# Editing a minibinder against a Thoeris anti-defense 2-like protein

Target, a Thoeris anti-defense 2-like domain-containing protein (possibly one domain of it): MDFGKAIEALKQMKKVARKGWNGKGMFVYYVPANSYPTVTEVAKKEFGEVAHYNPYFAIKTVSGTISTWVPSVGDCLAEDWEVVA

Starting minibinder, 76 residues: SRMERLIEALRRAAREYERARSEGERMRAVRRLAEALAEIYELKPDGEFLHAVAMEMGLSERERRALFRMIEELRQ

Predicted starting complex, target first:
């Protein structure tokens, strides 16, 4: 499926990946808005005891960690998107 | 409460990381961060909180990998 369909699937709380990632266990998913305690002095001074996070897309990386996902131009033009389990 | 003490432990580890003058000191702070986060995760599993902490602290990619590895080791 194309990028537009991948974005619609993400908004439906589905996981998506590119077929070209070749089963490396990577996928993109939607993270809803949430609130967490501040940890650093900068954050505590700026936000107080709790920081409020807007929703974002996250990616499970090849190393198994979580990162904020920003699509590349190649991701936007790709047609090898798929919903994964 | 236990959660309040663990949040304070996170804040202490963050201060140690901020004040670190060597890679050794930074990695010791990351270890203490992992210890607190592993206990927090056991009380309230939330992988997005772990990511938020790493992002707020500005951990390098290498330090993030070490953090998550340490958390996983501590949970076993």
């Amino acid at each position: 499926m194309d990028f537009g369909k991948a974005i619609e699937a993400l908004k439906q709380m589905k996981k998506v990946a590119r077929k070209g990632w070749n089963g490396k266990g990577m996928f993109v998913y939607y993270v809803p808005a949430n609130s967490y305690p501040t940890v650093t002095e900068v954050a505590k001074k700026e936000f107080g005891e709790v920081a409020h996070y807007n929703p974002y897309f996250a990616i499970k990386t090849v190393s198994g960690t979580i990162s904020t996902w920003v699509p590349s131009v190649g991701d936007c033009l790709a047609e090898d998107w798929e919903v994964v389990a | 409460s236990r959660m309040e003490r663990l949040i304070e432990a996170l804040r202490r580890a963050a201060r140690e990381y901020e004040r670190a003058r060597s890679e050794g000191e930074r990695m010791r702070a990351v270890r203490r961060l992992a210890e607190a986060l592993a206990e927090i995760y056991e009380l309230k599993p939330d992988g997005e909180f772990l990511h938020a902490v790493a992002m707020e602290m500005g951990l390098s990619e290498r330090e993030r990998r070490a953090l998550f590895r340490m958390i996983e080791e501590l949970r076993q």

The site had two main parts. A target loop running from Thr38 to Thr40 met the binder's helices 1 and 3, with the target's charged Glu41, Lys44 and Glu49 nearby. Beside it, target strands presented Tyr29, Val31, Tyr36, Tyr53, Tyr56 and the stretch from Gly64 to Thr68 to helices 3 and 4.

Every structure and outcome here came from computation, with nothing measured in an assay. Each mutant was built from and compared with the current lead, initially the starting design.

## The target loop and its flanks

E56D was predicted to destabilize the complex severely. The binder's Glu56 had lain along the target loop, hydrogen-bonding to the backbone of Val39 and Thr40 and to the Thr40 side chain. With aspartate, no reliable binding mode emerged. The charge was unchanged, so a side chain one carbon shorter probably could not reach those partners.

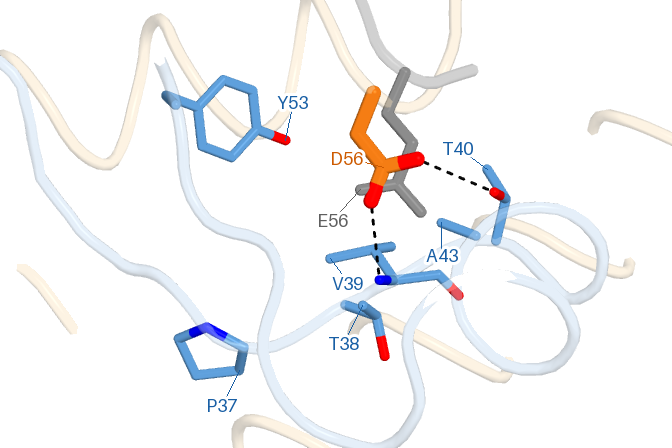
E56D near the target's Thr38, Val39 and Thr40, with the old side chain in gray, the new one in orange and target residues in blue. Only one of the repeated predictions is pictured each time, with dashes for its possible hydrogen bonds; the text goes by what most predictions agree on, which may be fewer bonds.

With A14V and D46S, computed binding fell sharply, and the binder's placement became uncertain. Its Ala14 had rested against the target's Val39, and its Asp46 had hydrogen-bonded to the target's Tyr36. Valine may have crowded the loop, or serine may have missed the tyrosine; the pairing left this open.

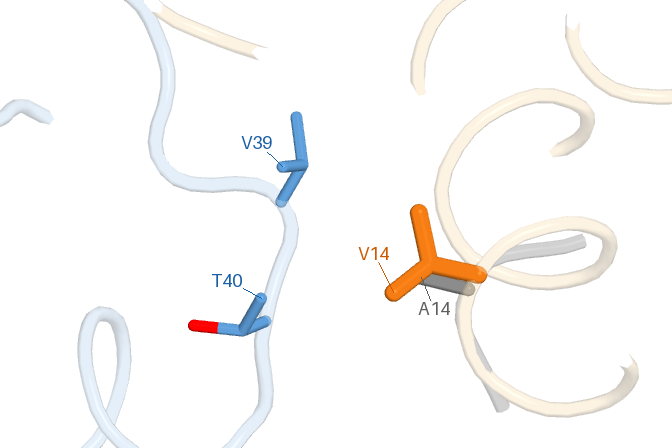
A14V beside the target's Val39 and Thr40.

R11K with R65E was strongly disfavored by the calculation. The binder's Arg11 had hydrogen-bonded to the backbone of the target's Thr38 and formed a salt bridge with its Glu49, while binder Arg65 touched target Ser63. The mutant had no dependable pose. Lysine keeps the charge but lacks arginine's broad hydrogen-bonding head, though the charge reversal at 65 could also have contributed.

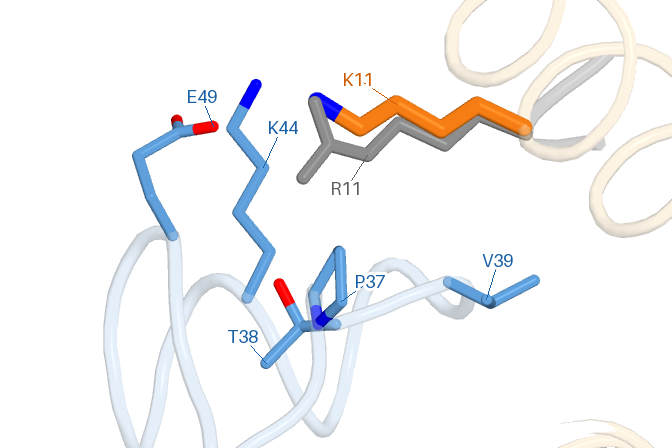
R11K, overlaid on the earlier design's pose, near the target's Thr38, Lys44 and Glu49.

R11Q and E48M together were expected to hurt badly, and no clear docking arrangement remained. Glutamine gave up the charge that paired with the target's Glu49. Methionine replaced the binder's Glu48, which had hydrogen-bonded to the target's Tyr29 and leaned on its Val31. Either loss could have been responsible.

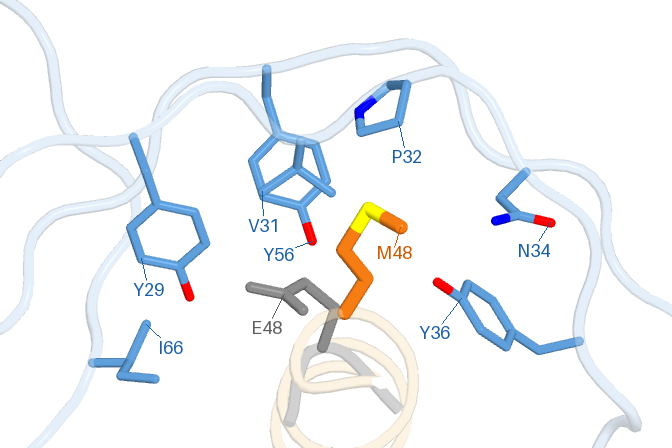
E48M among the target's Tyr29, Val31 and Tyr56.

E48V plus E56Y was predicted to diminish binding greatly. Both binder glutamates had accepted hydrogen bonds, from the target's Tyr29 and its loop respectively. Valine cannot do so, and tyrosine's bulky ring is a poor substitute for a carboxylate, which may explain why the complex could not be modelled with confidence.

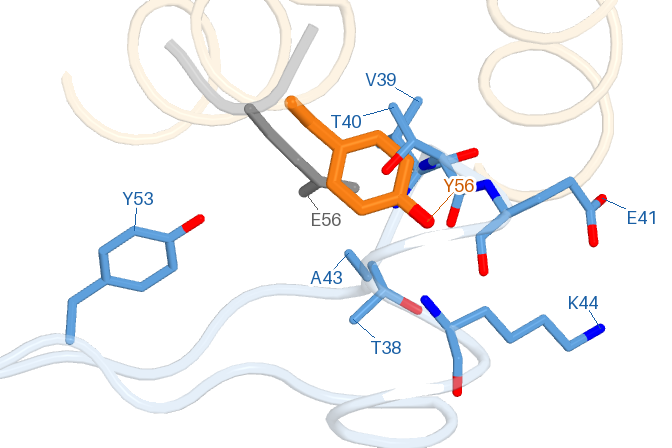
E56Y, superimposed on the earlier design's pose, by the target's Thr38, Val39 and Thr40.

## The strands and their tyrosines

Computed binding went down with G47F and R64M. The binder's Gly47 and Arg64 had only grazed the target's Ile66, and the mutant found no settled position. Such faint contacts did little to explain the result, although a ring in place of glycine may have needed more room than there was.

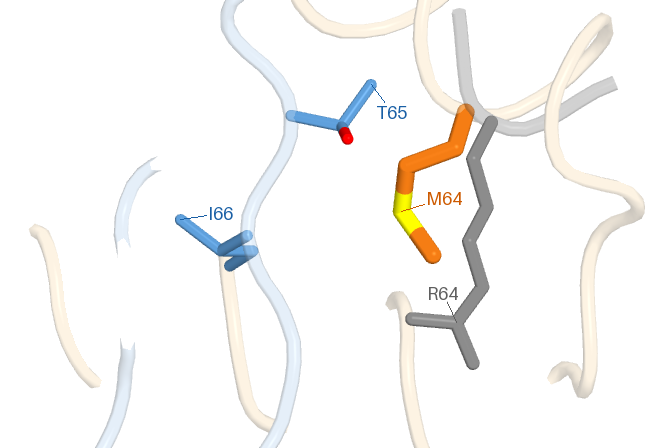
R64M next to the target's Thr65 and Ile66.

A52L was predicted to stabilize the complex. Like the binder's original alanine, Leu52 sat against the target's Tyr36 and Tyr53, and its larger hydrocarbon side chain presumably filled that aromatic surface better. The gain came even though binder His51 lost contact with target Tyr56, Ser67 and Thr68. This mutant became the current lead.

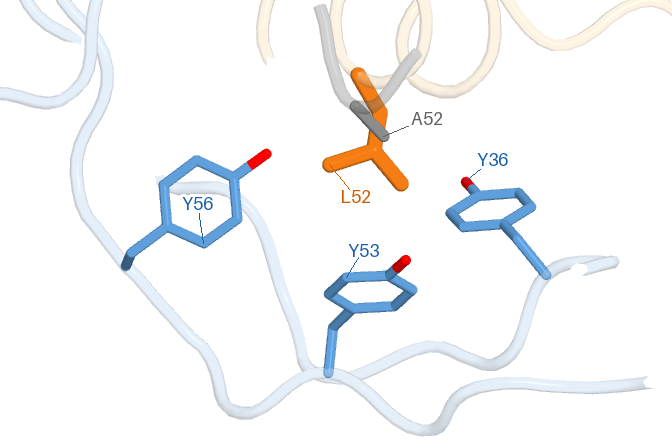
A52L against the target's Tyr36, Tyr53 and Tyr56.

F49Y left computed binding essentially unchanged. The binder's ring stayed on the target's Tyr36 and Pro37, gaining a hydrogen bond to the Pro37 backbone but losing touch with Val39. The two changes may have cancelled, and the edit was not kept.

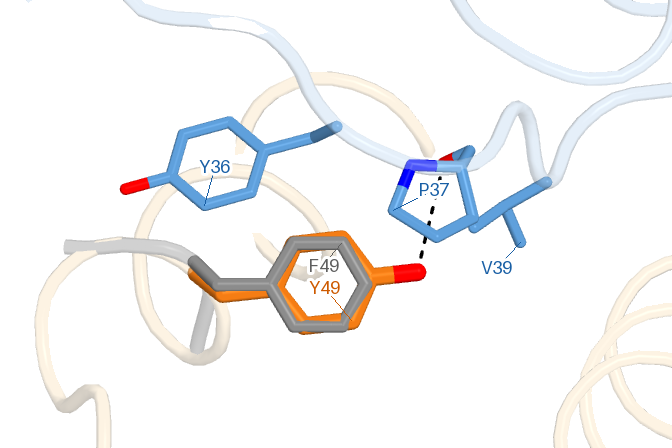
F49Y beside the target's Tyr36, Pro37 and Val39.

## Where helices 1 and 3 met the target

R11H was expected to hurt severely. In the current lead, Arg11 linked the target's Thr38 and Glu49 through hydrogen bonds and a salt bridge. Histidine is shorter and mostly uncharged, so it probably could not span them, and the binder no longer docked convincingly.

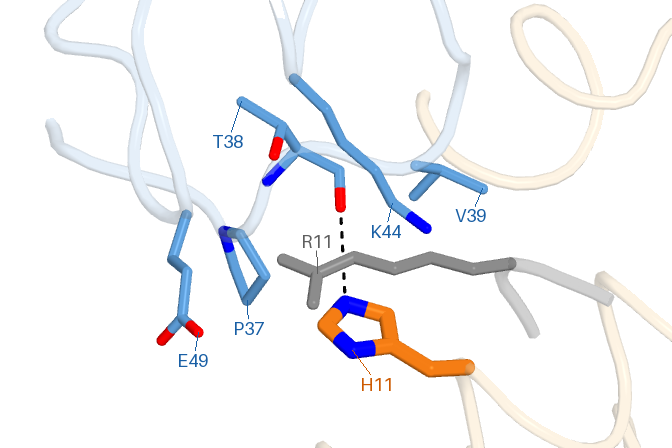
R11H near the target's Thr38, Val39 and Glu49.

The calculation heavily disfavored E48L, which yielded no trustworthy pose. Leucine could in principle cover the target's Val31 as the binder's glutamate had, but it could not hydrogen-bond to the target's Tyr29. As a lone edit, it suggested that position 48 needed a polar tip.

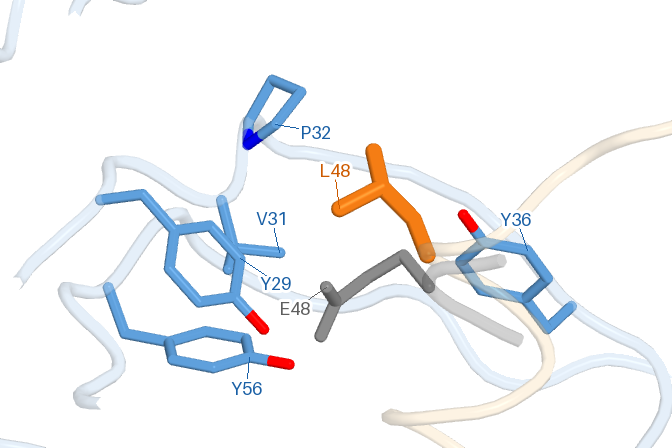
E48L facing the target's Tyr29 and Val31.

L10F with E48V sent computed binding far down and left the binder's position unresolved. Valine again removed the partner for the target's Tyr29. The binder's Leu10 had nestled against target Val39, where phenylalanine might have been too large, but its share of the loss could not be separated.

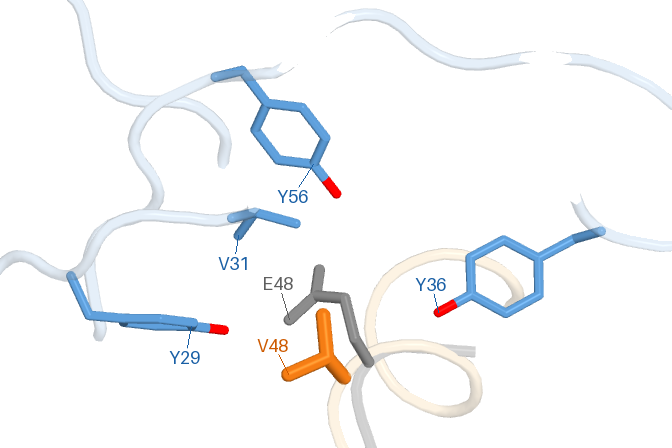
E48V, placed on the earlier design's pose, near the target's Tyr29 and Val31.

R11K combined with L52A was predicted to destabilize the complex greatly. Alanine surrendered leucine's bulk against the target's Tyr36 and Tyr53, but merely restored the starting residue. The starting design had a defined pose and this mutant did not, which pointed to lysine as a poor stand-in for arginine between the target's Thr38 and Glu49.

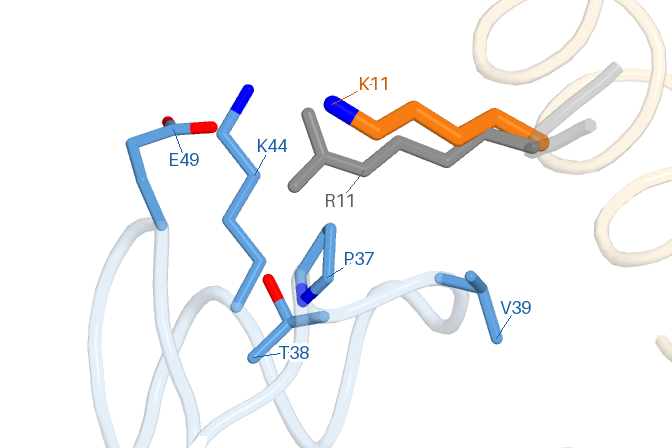
R11K by the target's Thr38, Lys44 and Glu49.

I7S and F49R were predicted to diminish binding drastically, with no credible arrangement of the chains. The binder's Ile7 and Phe49 had both covered the target's Pro37, and Phe49 also met its Tyr36 and Val39. A small polar residue and a charged one probably suited this nonpolar patch poorly.

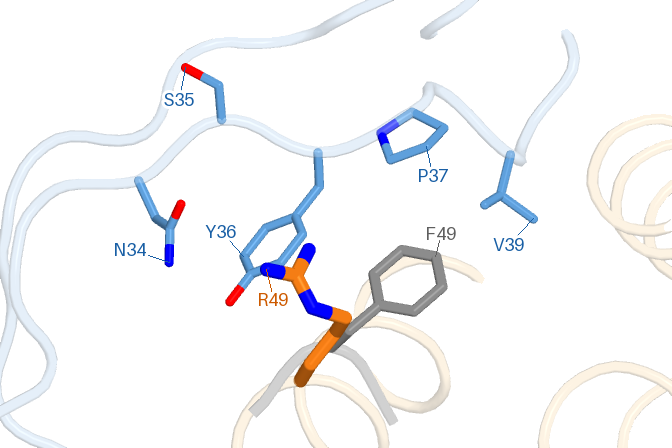
F49R, laid over the earlier design's pose, near the target's Tyr36, Pro37 and Val39.

F49Y with L50V was predicted to boost binding. The binder's Tyr49 again hydrogen-bonded to the backbone of target Pro37, while position 50 had no consistent target contact before or after. Since F49Y alone had been neutral, L50V apparently made the difference, by itself or with the tyrosine. It may have adjusted the seating of helix 3, because binder His51 regained contact with target Tyr56, Ser67 and the Ile66 backbone. Both edits entered the current lead.

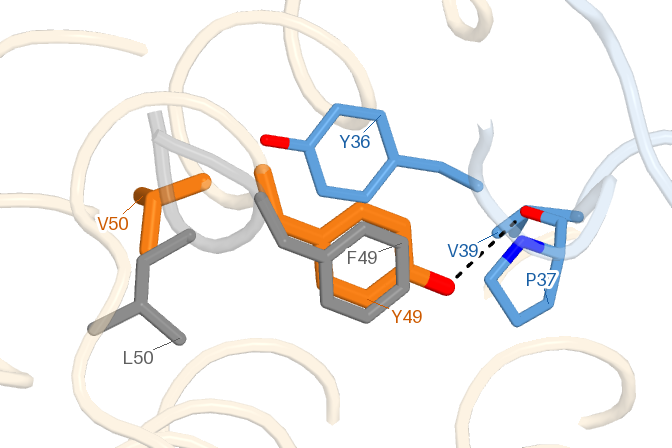
F49Y and L50V with the target's Tyr36, Pro37 and Val39.

## The tyrosine patch and the edges of the site

E18K with L52I was disfavored by the calculation. The binder's Glu18 had only brushed the target's Thr40 and Glu41, and lysine made no lasting contact. Leu52 by now also reached target Tyr56, which Ile52 missed, and binder His51 lost its hydrogen bond to target Thr68. Isoleucine's branching close to the backbone may have fitted less well, though the edits were not separated.

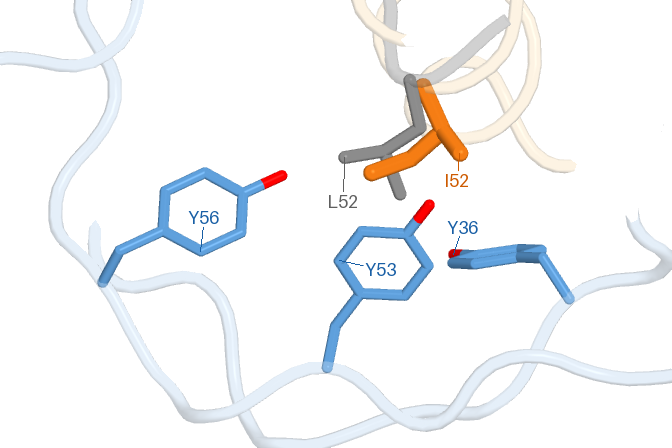
L52I against the target's Tyr36, Tyr53 and Tyr56.

Computed binding went up with E48N and R65I. The binder's Asn48 kept the hydrogen bond to the target's Tyr29 and the contact with its Val31, while giving up a hydrogen bond that glutamate had made to its Tyr56. Position 48 thus seemed to need polarity rather than charge. Binder Ile65 settled against target Ser63, which arginine had only skimmed in the current lead. Neither edit could be credited alone, and both were carried forward.

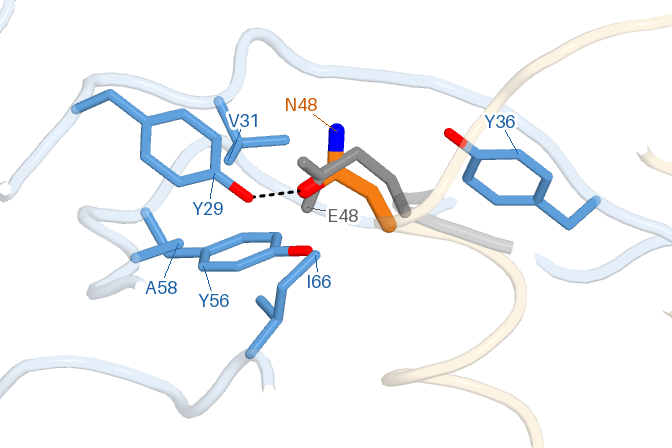
E48N near the target's Tyr29, Val31 and Tyr56.

I7T and F68A were expected to hurt. The binder's Thr7 still touched the target's Pro37, but Ala68 scarcely reached the target's Thr65, whereas phenylalanine had covered both Thr65 and Ile66. Binder His51 also slipped off target Tyr56. Losing the ring was a plausible cause, though the more polar threonine may have contributed.

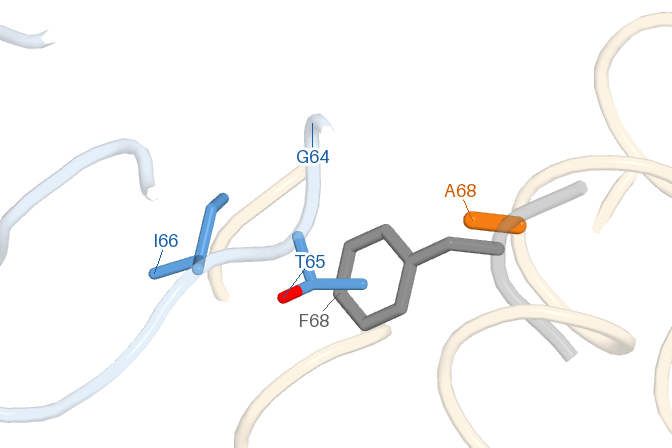
F68A beside the target's Gly64, Thr65 and Ile66.

N48M with L52I was predicted to destabilize the complex markedly, leaving no well-defined binding mode. Methionine removed the binder's polar partner for the target's Tyr29, and isoleucine replaced the leucine that spanned the target's Tyr36, Tyr53 and Tyr56. Both edits had appeared in earlier disfavored mutants, and either could have mattered here.

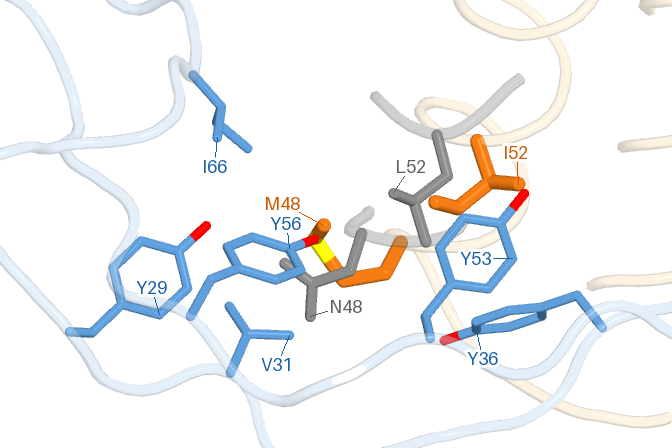
N48M and L52I among the target's Tyr29, Tyr36, Tyr53 and Tyr56.

## The whole interface

The best design carried E48N, F49Y, L50V, A52L and R65I. Its interface was modelled with confidence, and its predicted binding was far better than that of the starting design.

Final sequence: SRMERLIEALRRAAREYERARSEGERMRAVRRLAEALAEIYELKPDGNYVHLVAMEMGLSERERIALFRMIEELRQ

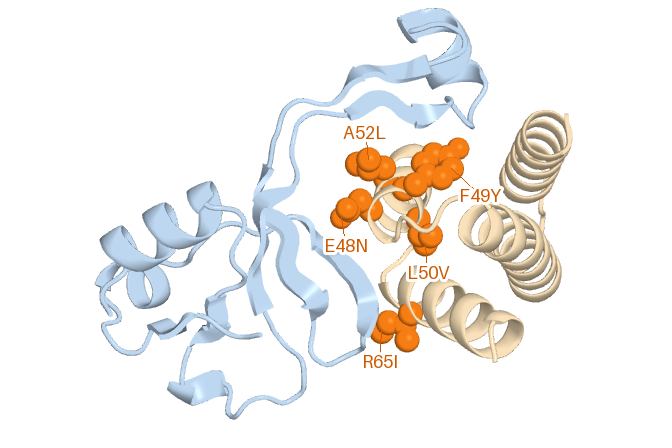
The final complex, with the target in pale blue, the binder in pale orange and the side chains that differ from the start as orange spheres.

At the target's Thr38–Thr40 loop, the predictions favored long, polar binder side chains: arginine at 11, bridging Thr38 and target Glu49, and glutamate at 56, reaching the loop backbone. Even the conservative swaps to lysine and aspartate were disfavored. Nonpolar binder residues at 7, 10 and 14 covered target Pro37 and Val39, although they were only edited in pairs with other positions.

On the strands, the predictions favored leucine at binder position 52 against the target's tyrosines, an aromatic ring at 49 over target Tyr36 and Pro37, and a hydrogen-bonding residue at 48 for target Tyr29. Binder His51, never edited, and Phe68 covered the strand around target Ile66, while Val50 and Ile65 had support only in combination with other edits. The changes to avoid, by these calculations, were a nonpolar residue at 48, shorter substitutes at 11 or 56 and, less certainly, isoleucine at 52 or loss of the rings at 49 and 68.